# Interface edits in a minibinder against a carboxymuconolactone decarboxylase-like protein

The target is a carboxymuconolactone decarboxylase-like domain-containing protein from Actinomycetes.

Target sequence: MSNDNRLALGDAFPAAFKAQAAQTQALWKRAEEIGVGRDLIELVFVRCSQINGCAFCLDVHVREGLKAGLSTQKLSVTAAWREAGDVYSEQEHAALALAEIACAPARVPFTMEEQAHAREVLGDDAAALLSWAAICINGWNRMHALSATPVGG

Starting binder sequence: MSDHRKKYLLANYSGFADPEELADILLYAVEKINEIKDPKSENLKFYLENLIEAYEVVQERREEVIEVVGEEIFQKVEDAYEEIMDKYYN

Predicted starting complex, target first:
Amino acid sequence: MSNDNRLALGDAFPAAFKAQAAQTQALWKRAEEIGVGRDLIELVFVRCSQINGCAFCLDVHVREGLKAGLSTQKLSVTAAWREAGDVYSEQEHAALALAEIACAPARVPFTMEEQAHAREVLGDDAAALLSWAAICINGWNRMHALSATPVGG
Amino acid sequence: MSDHRKKYLLANYSGFADPEELADILLYAVEKINEIKDPKSENLKFYLENLIEAYEVVQERREEVIEVVGEEIFQKVEDAYEEIMDKYYN
């Protein structure tokens, strides 16, 4: 049952919703400029949405990941990516690591060695972009969770 | 497609939406604009700006959209867009 009495944050504060969307649009533009694939960004979006428990975002971004070329295998094992071996490329491993880092609570800090490895694999521009993708989706994850946004369908 | 997914795709994915989704999110934006009475509403501004962006994508991919959704749906999209533009930007 949808919660018709929910506080829909996007409706309550449209300018804030628009600002969040502008951050997403900046990601797409920057990704094109530096040659980071849409699939890699969607992989980050999926993993963060799993960690943060945002069902609405997870539904959307699995669908967008498929459109972007992620295989069903890659999408099905993302929650266990560290155990998935050669399913993911080195770049995909680095992106997933950055997603974990961005979602880690302050009491469980990431190591600078983990970030340094991702930077070595991806290069600084791509690592920064993918880190910002994770920041961006955390905002969407929080907004939709606080809004109790129903999963589509 | 749910209205929540339409709004999310309209705001974030108009450039990547497949043709049926693109038509859906554009018509959704028109519907929302027509529901809003306050001409100074931030919601109205949001939907007008996103409608314009979605329509630019429709025009960039015109032949593909017509092929997938058919001329009847495409004409509905065209008419809906033109009506809104005439009302707010004429």

All structures and binding changes here are computed predictions rather than measurements.

## The binder's first and third helices

Trial 1 puts leucine in place of Tyr8 and tyrosine in place of Phe46 in the binder, which sharply lowers predicted affinity relative to the starting parent sequence. In the parent, Tyr8 of helix 1 nestles among target Phe56, Val60, His61, Trp140 and His144 and hydrogen-bonds to His61, while Phe46 of helix 3 rests on target Phe17 and Lys18. The variant cannot be placed reliably, so the cause is unclear.

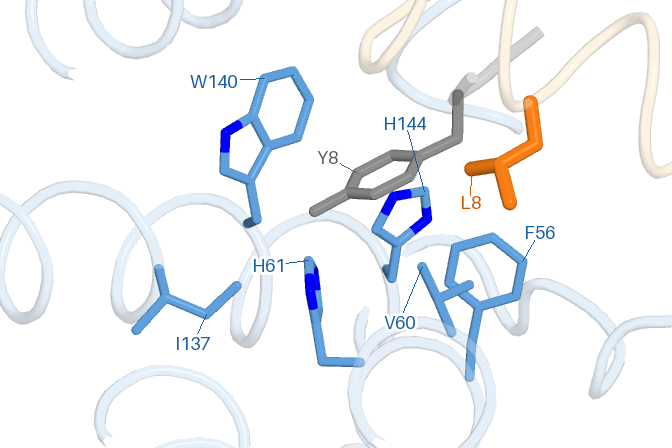
Leucine in place of Tyr8 near target Phe56, His61 and Trp140, with the old side chain gray, the new one orange and target residues blue. These views use one predicted model apiece and draw its polar contacts as dashes; the text goes by what most predictions agree on, which may be fewer bonds.

In trial 2, with glutamate in place of Arg5 and aspartate in place of Phe46, the predicted change in binding is a decrease. Glu5 turns a like-charge pairing with target Arg63 into a salt bridge, but approaches the acidic target Asp59. Asp46 pairs with target Lys18 and leaves target Phe17. The new salt bridges may not repay the lost aromatic packing.

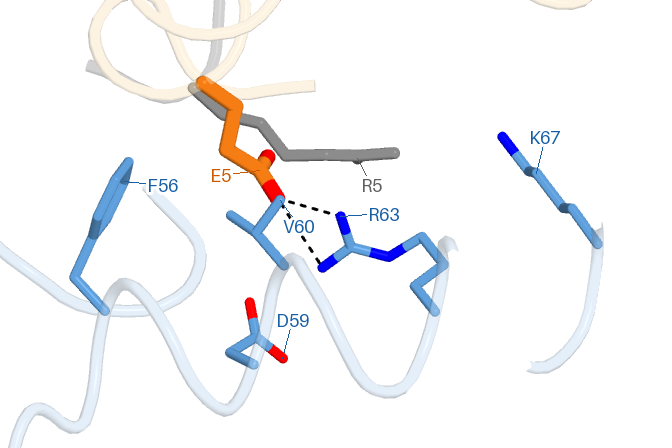
Glutamate in place of Arg5, with target Phe56, Asp59, Val60, Arg63 and Lys67.

Trial 3, with serine in place of Asn50 and isoleucine in place of Val58, looks essentially unchanged in predicted binding. Neither original helix 3 residue steadily touches the target, and Ser50 only grazes target Lys18, whose salt bridge passes from binder Glu49 to Glu53. The starting design remains the parent.

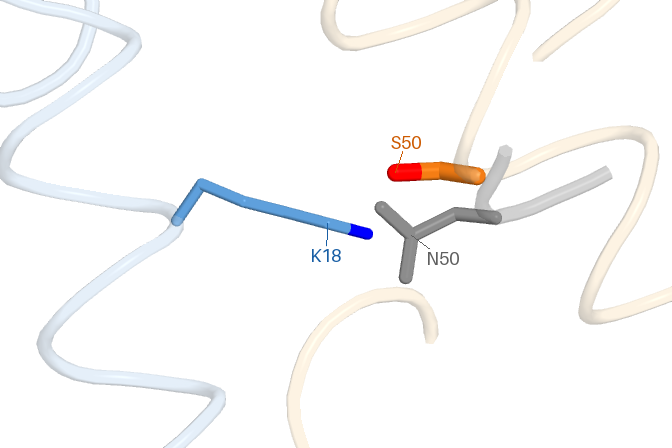
Serine in place of Asn50, with target Lys18.

## Along helix 1

In trial 4, aspartate in place of His4 with threonine in place of Ser14 is a predicted gain for binding. His4 hydrogen-bonds to target Arg6, whereas Asp4 forms a salt bridge with it, still touching target Phe56 and Thr149 but leaving Pro150. Position 14 has no lasting contact either way. The charge pair is the likelier cause, although it is not tested alone. Both edits enter the parent sequence.

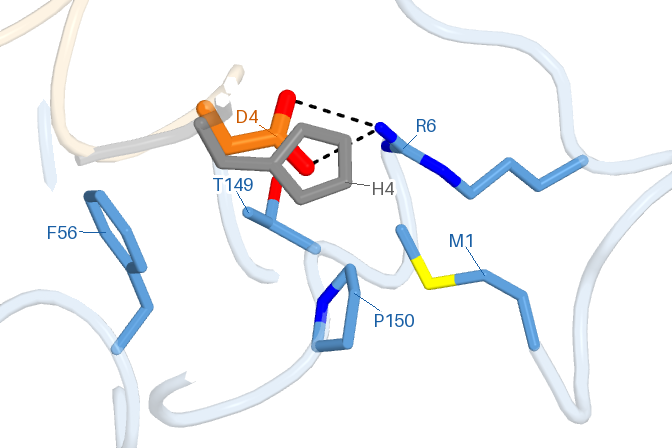
Aspartate in place of His4, with target Arg6, Phe56, Thr149 and Pro150.

Introduced in trial 5, tyrosine in place of Arg5 and lysine in place of Tyr13 give a reduced predicted affinity. Tyr5 keeps target Val60, lies against Arg63 and hydrogen-bonds to Glu64. Tyr13 spans target Trp28, Glu42, His61 and Glu64, hydrogen-bonding to Glu42 and His61, but Lys13 reaches only Glu64. Its salt bridge is probably a poor substitute for a ring that supplies both packing and polar bonds.

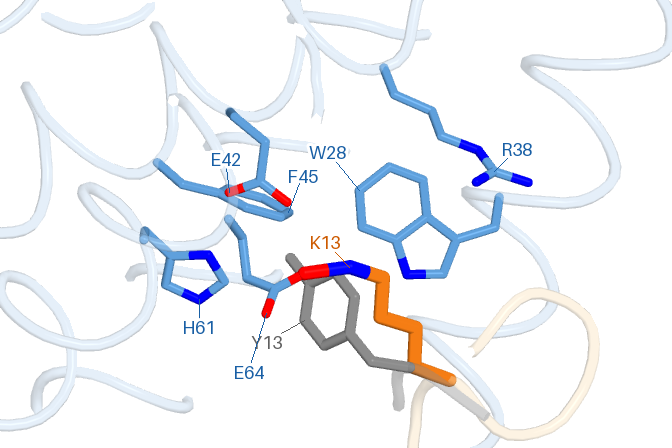
Lysine in place of Tyr13, with target Trp28, Glu42, His61 and Glu64.

Against the parent sequence, trial 6's arginine in place of Ala11 and aspartate in place of binder Glu42 greatly lower predicted affinity. Ala11 sits against target Phe17, with a backbone hydrogen bond to Gln25, while binder Glu42 only brushes target Pro14. No dependable complex emerges for the variant. Arginine may be too bulky for the space alanine occupies.

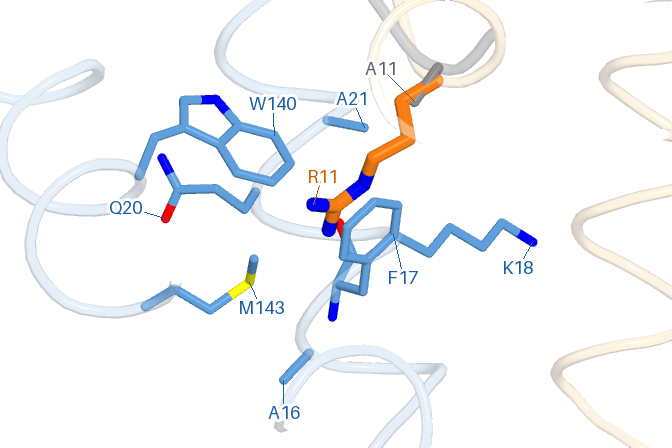
Arginine in place of Ala11, overlaid on the parent's pose near target Phe17, Ala21 and Trp140.

For trial 7, glutamate in place of Arg5 and glycine in place of Phe16, the computed change in binding is a large decrease. Glu5 again pairs with target Arg63 and nears Asp59. Phe16 lies against target Trp28 and Arg38, whereas glycine offers only a backbone hydrogen bond to Arg38. Removing the ring plausibly costs packing, and glycine may also loosen the helix.

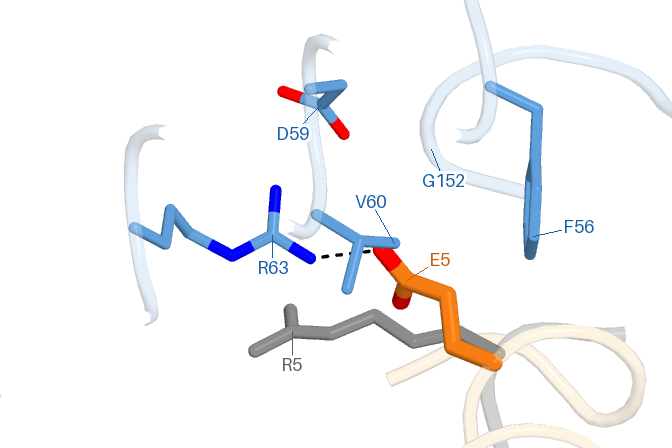
Glutamate in place of Arg5, with target Phe56, Asp59, Val60 and Arg63.

## The periphery and the aromatic contacts

Trial 8, with aspartate in place of Gly15 and phenylalanine in place of binder Tyr28, looks like an improvement in predicted binding. Neither position, in helices 1 and 2 respectively, holds a target contact before or after, so direct contacts do not explain the result. Elsewhere, binder Lys7 gains a hydrogen bond to the target Gly10 backbone, and binder Tyr8 and Asn12 settle against target His144 and Ala21, respectively. Replacing glycine may steady helix 1. Both edits are carried into the parent sequence.

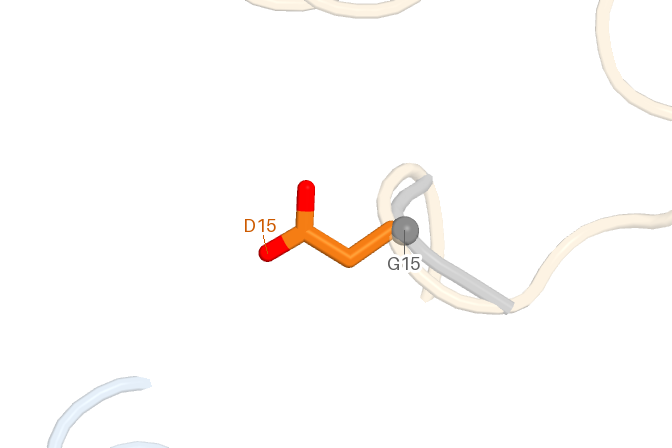
Aspartate in place of Gly15, with no target residue close enough to draw.

In trial 9, asparagine in place of Tyr8 with tyrosine in place of Phe16 is a predicted loss for binding. Tyr16 preserves the packing against target Trp28 and Arg38. Asn8 merely skims target Phe56 and Val60 and gives up His61, Trp140 and His144, which suggests that a small side chain leaves this pocket underfilled.

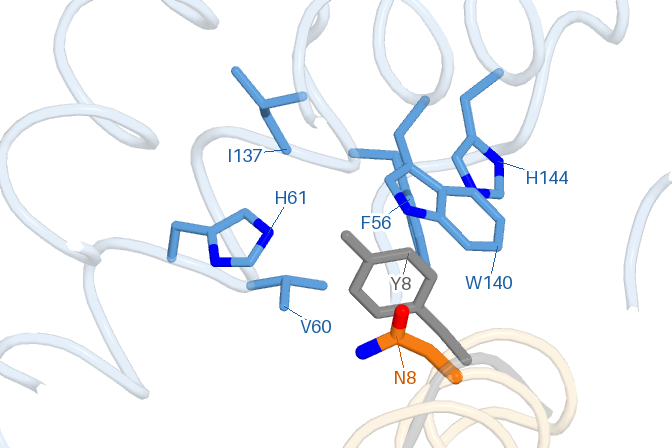
Asparagine in place of Tyr8, with target Phe56, Val60, His61, Trp140 and His144.

Introduced in trial 10, histidine in place of Glu20 and aspartate in place of Glu72 leave predicted affinity roughly conserved. These positions, in helices 2 and 4, stay out of regular contact with the target in both versions. Neither edit is retained.

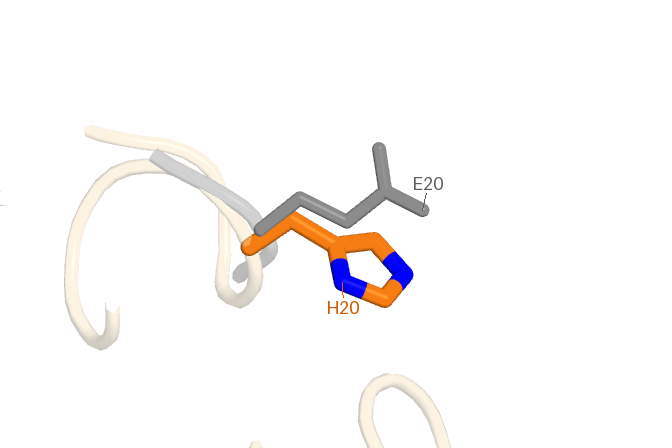
Histidine in place of Glu20, with no target residue close enough to draw.

## Around target Asp11 and Phe17

With the parent sequence as baseline, trial 11's methionine in place of Lys7 and threonine in place of Tyr8 markedly lower predicted affinity. Met7 still touches target Phe17 but lacks lysine's salt bridge to Asp11 and hydrogen bond to the Gly10 backbone. Thr8 scarcely reaches target Phe56 and Val60. Binder Asn12 also loses its hydrogen bonds to target Thr24 and Gln25, so the disturbance appears to spread along the helix.

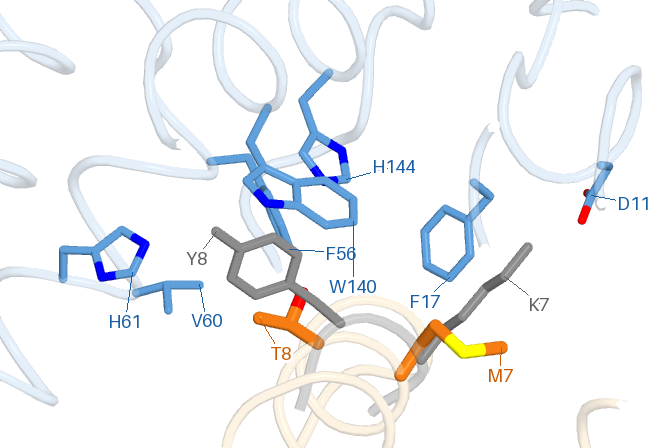
Methionine in place of Lys7 and threonine in place of Tyr8, with target Asp11, Phe17, Phe56, His61 and Trp140.

In trial 12, with aspartate in place of Lys7 and threonine in place of Asn43, the modelled change in binding is a steep decrease. Both original residues engage target Asp11, Lys7 through its charge and Asn43 by bonding to the target backbone. Both links disappear, leaving Asp7 faintly touching target Phe17 and Thr43 grazing target Pro14. As with methionine, position 7 seems to suffer without a positive charge.

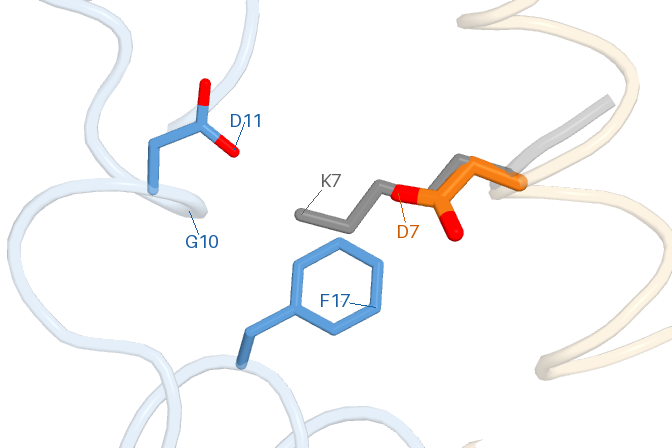
Aspartate in place of Lys7, with target Gly10, Asp11 and Phe17.

Trial 13, with asparagine in place of both Leu9 and Phe46, looks like a large step backward in predicted binding. Leu9 has only marginal contact with target Glu64, while Phe46 covers target Phe17 and Lys18. The variant's placement is too uncertain to assign new contacts. Tyrosine, aspartate and asparagine at position 46 all accompany losses, perhaps because this spot prefers a wholly nonpolar side chain.

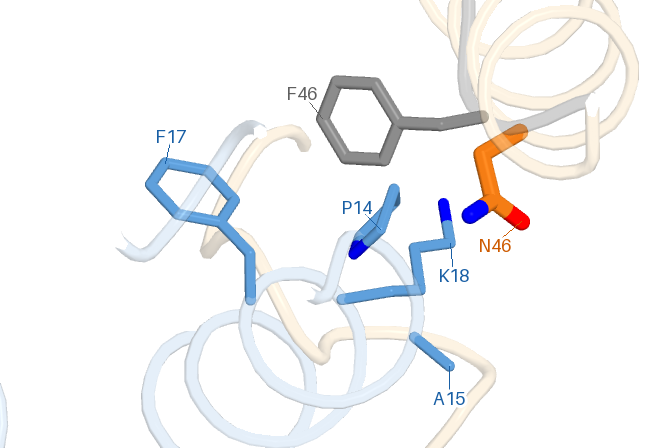
Asparagine in place of Phe46, overlaid on the parent's pose near target Pro14, Phe17 and Lys18.

## Target Trp28, Arg38 and the His61 pocket

In trial 14, threonine in place of Phe16 with lysine in place of Glu21 is a computed loss for binding. Thr16 touches and hydrogen-bonds to target Arg38 but no longer reaches Trp28. Lys21, in helix 2, trades a salt bridge with target Lys67 for one with Glu64, and the like-charge neighbor switches accordingly. That exchange looks even, making the lost ring the likelier cause.

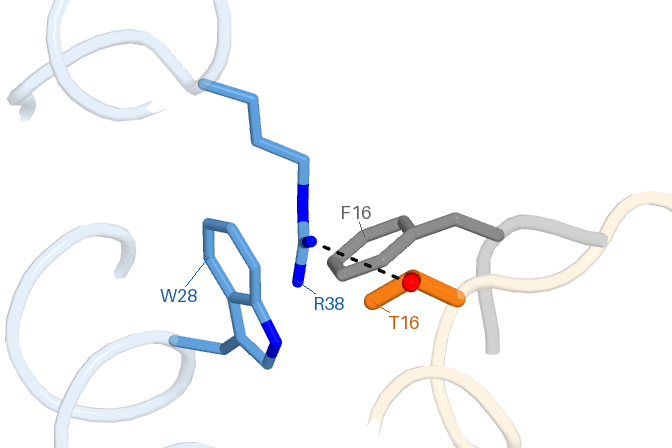
Threonine in place of Phe16, with target Trp28 and Arg38.

Introduced in trial 15, histidine in place of Tyr8 and tyrosine in place of Phe16 give a severely compromised predicted affinity. Tyr16 again keeps its contacts, while His8 retains only target Phe56. Trial 9 shares Tyr16 and declines less, so histidine fares worse here than asparagine, for reasons the contacts do not reveal. An aromatic ring alone apparently cannot replace tyrosine's reach and its bond to target His61.

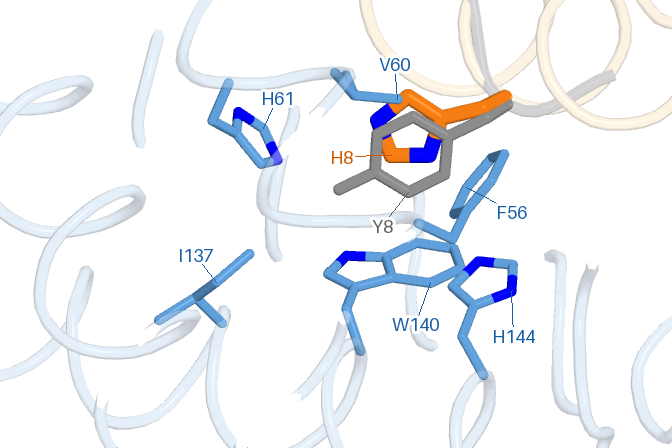
Histidine in place of Tyr8, with target Phe56, Val60, His61, Trp140 and His144.

Relative to the parent sequence, trial 16's phenylalanine in place of binder Met1 and asparagine in place of Phe16 lower predicted affinity. The terminal residue only shifts a glancing contact from target Gly153 to Arg63. Asn16 touches target Arg38 and forms a backbone hydrogen bond with it but, like glycine and threonine, misses Trp28, which probably contributes to the decline.

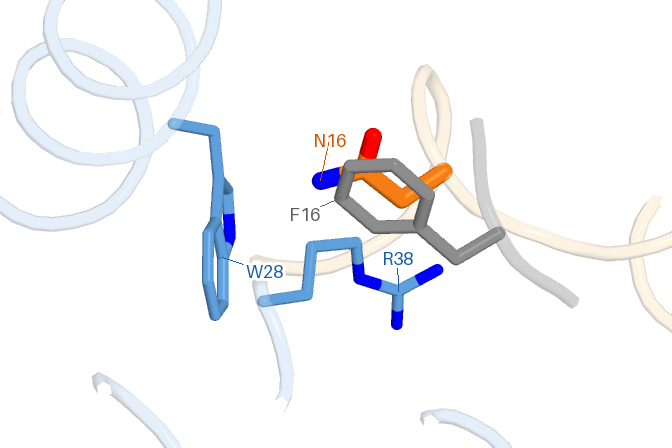
Asparagine in place of Phe16, with target Trp28 and Arg38.

## The assembled interface

The best design is the trial 8 variant, which carries Asp4, Thr14, Asp15 and Phe28. It is predicted to bind better than the starting design, and its interface is modelled with confidence.

Final binder sequence: MSDDRKKYLLANYTDFADPEELADILLFAVEKINEIKDPKSENLKFYLENLIEAYEVVQERREEVIEVVGEEIFQKVEDAYEEIMDKYYN

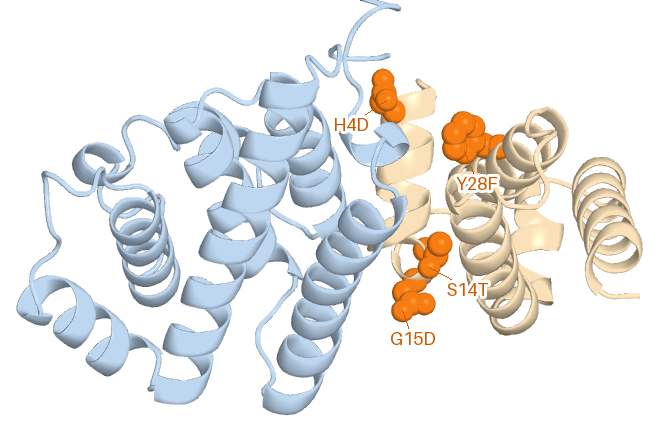
The final complex, with the target pale blue, the binder pale orange and side chains that differ from the start shown as orange spheres.

Every trial pairs its edits, so preferences at single positions are inferences. The predictions favor an interface carried by binder helix 1, with tyrosine at position 8 filling the pocket around target His61, tyrosine at 13 bonding to target Glu42 and His61, and an aromatic ring at 16 against target Trp28. Between them, binder Ala11 provides a small side chain against target Phe17, and binder Asn12 hydrogen-bonds to target Thr24, Gln25 and Trp28. Helix 3 adds the nonpolar Phe46 over target Phe17 and Lys18.

Around this core, the predictions favor aspartate at binder position 4 facing target Arg6 and lysine at 7 facing target Asp11. Replacing Gly15 may help indirectly. They disfavor shrinking the aromatic residues, adding bulk at 11, removing the positive charge at 7, and giving up ring packing for a new salt bridge or hydrogen bond.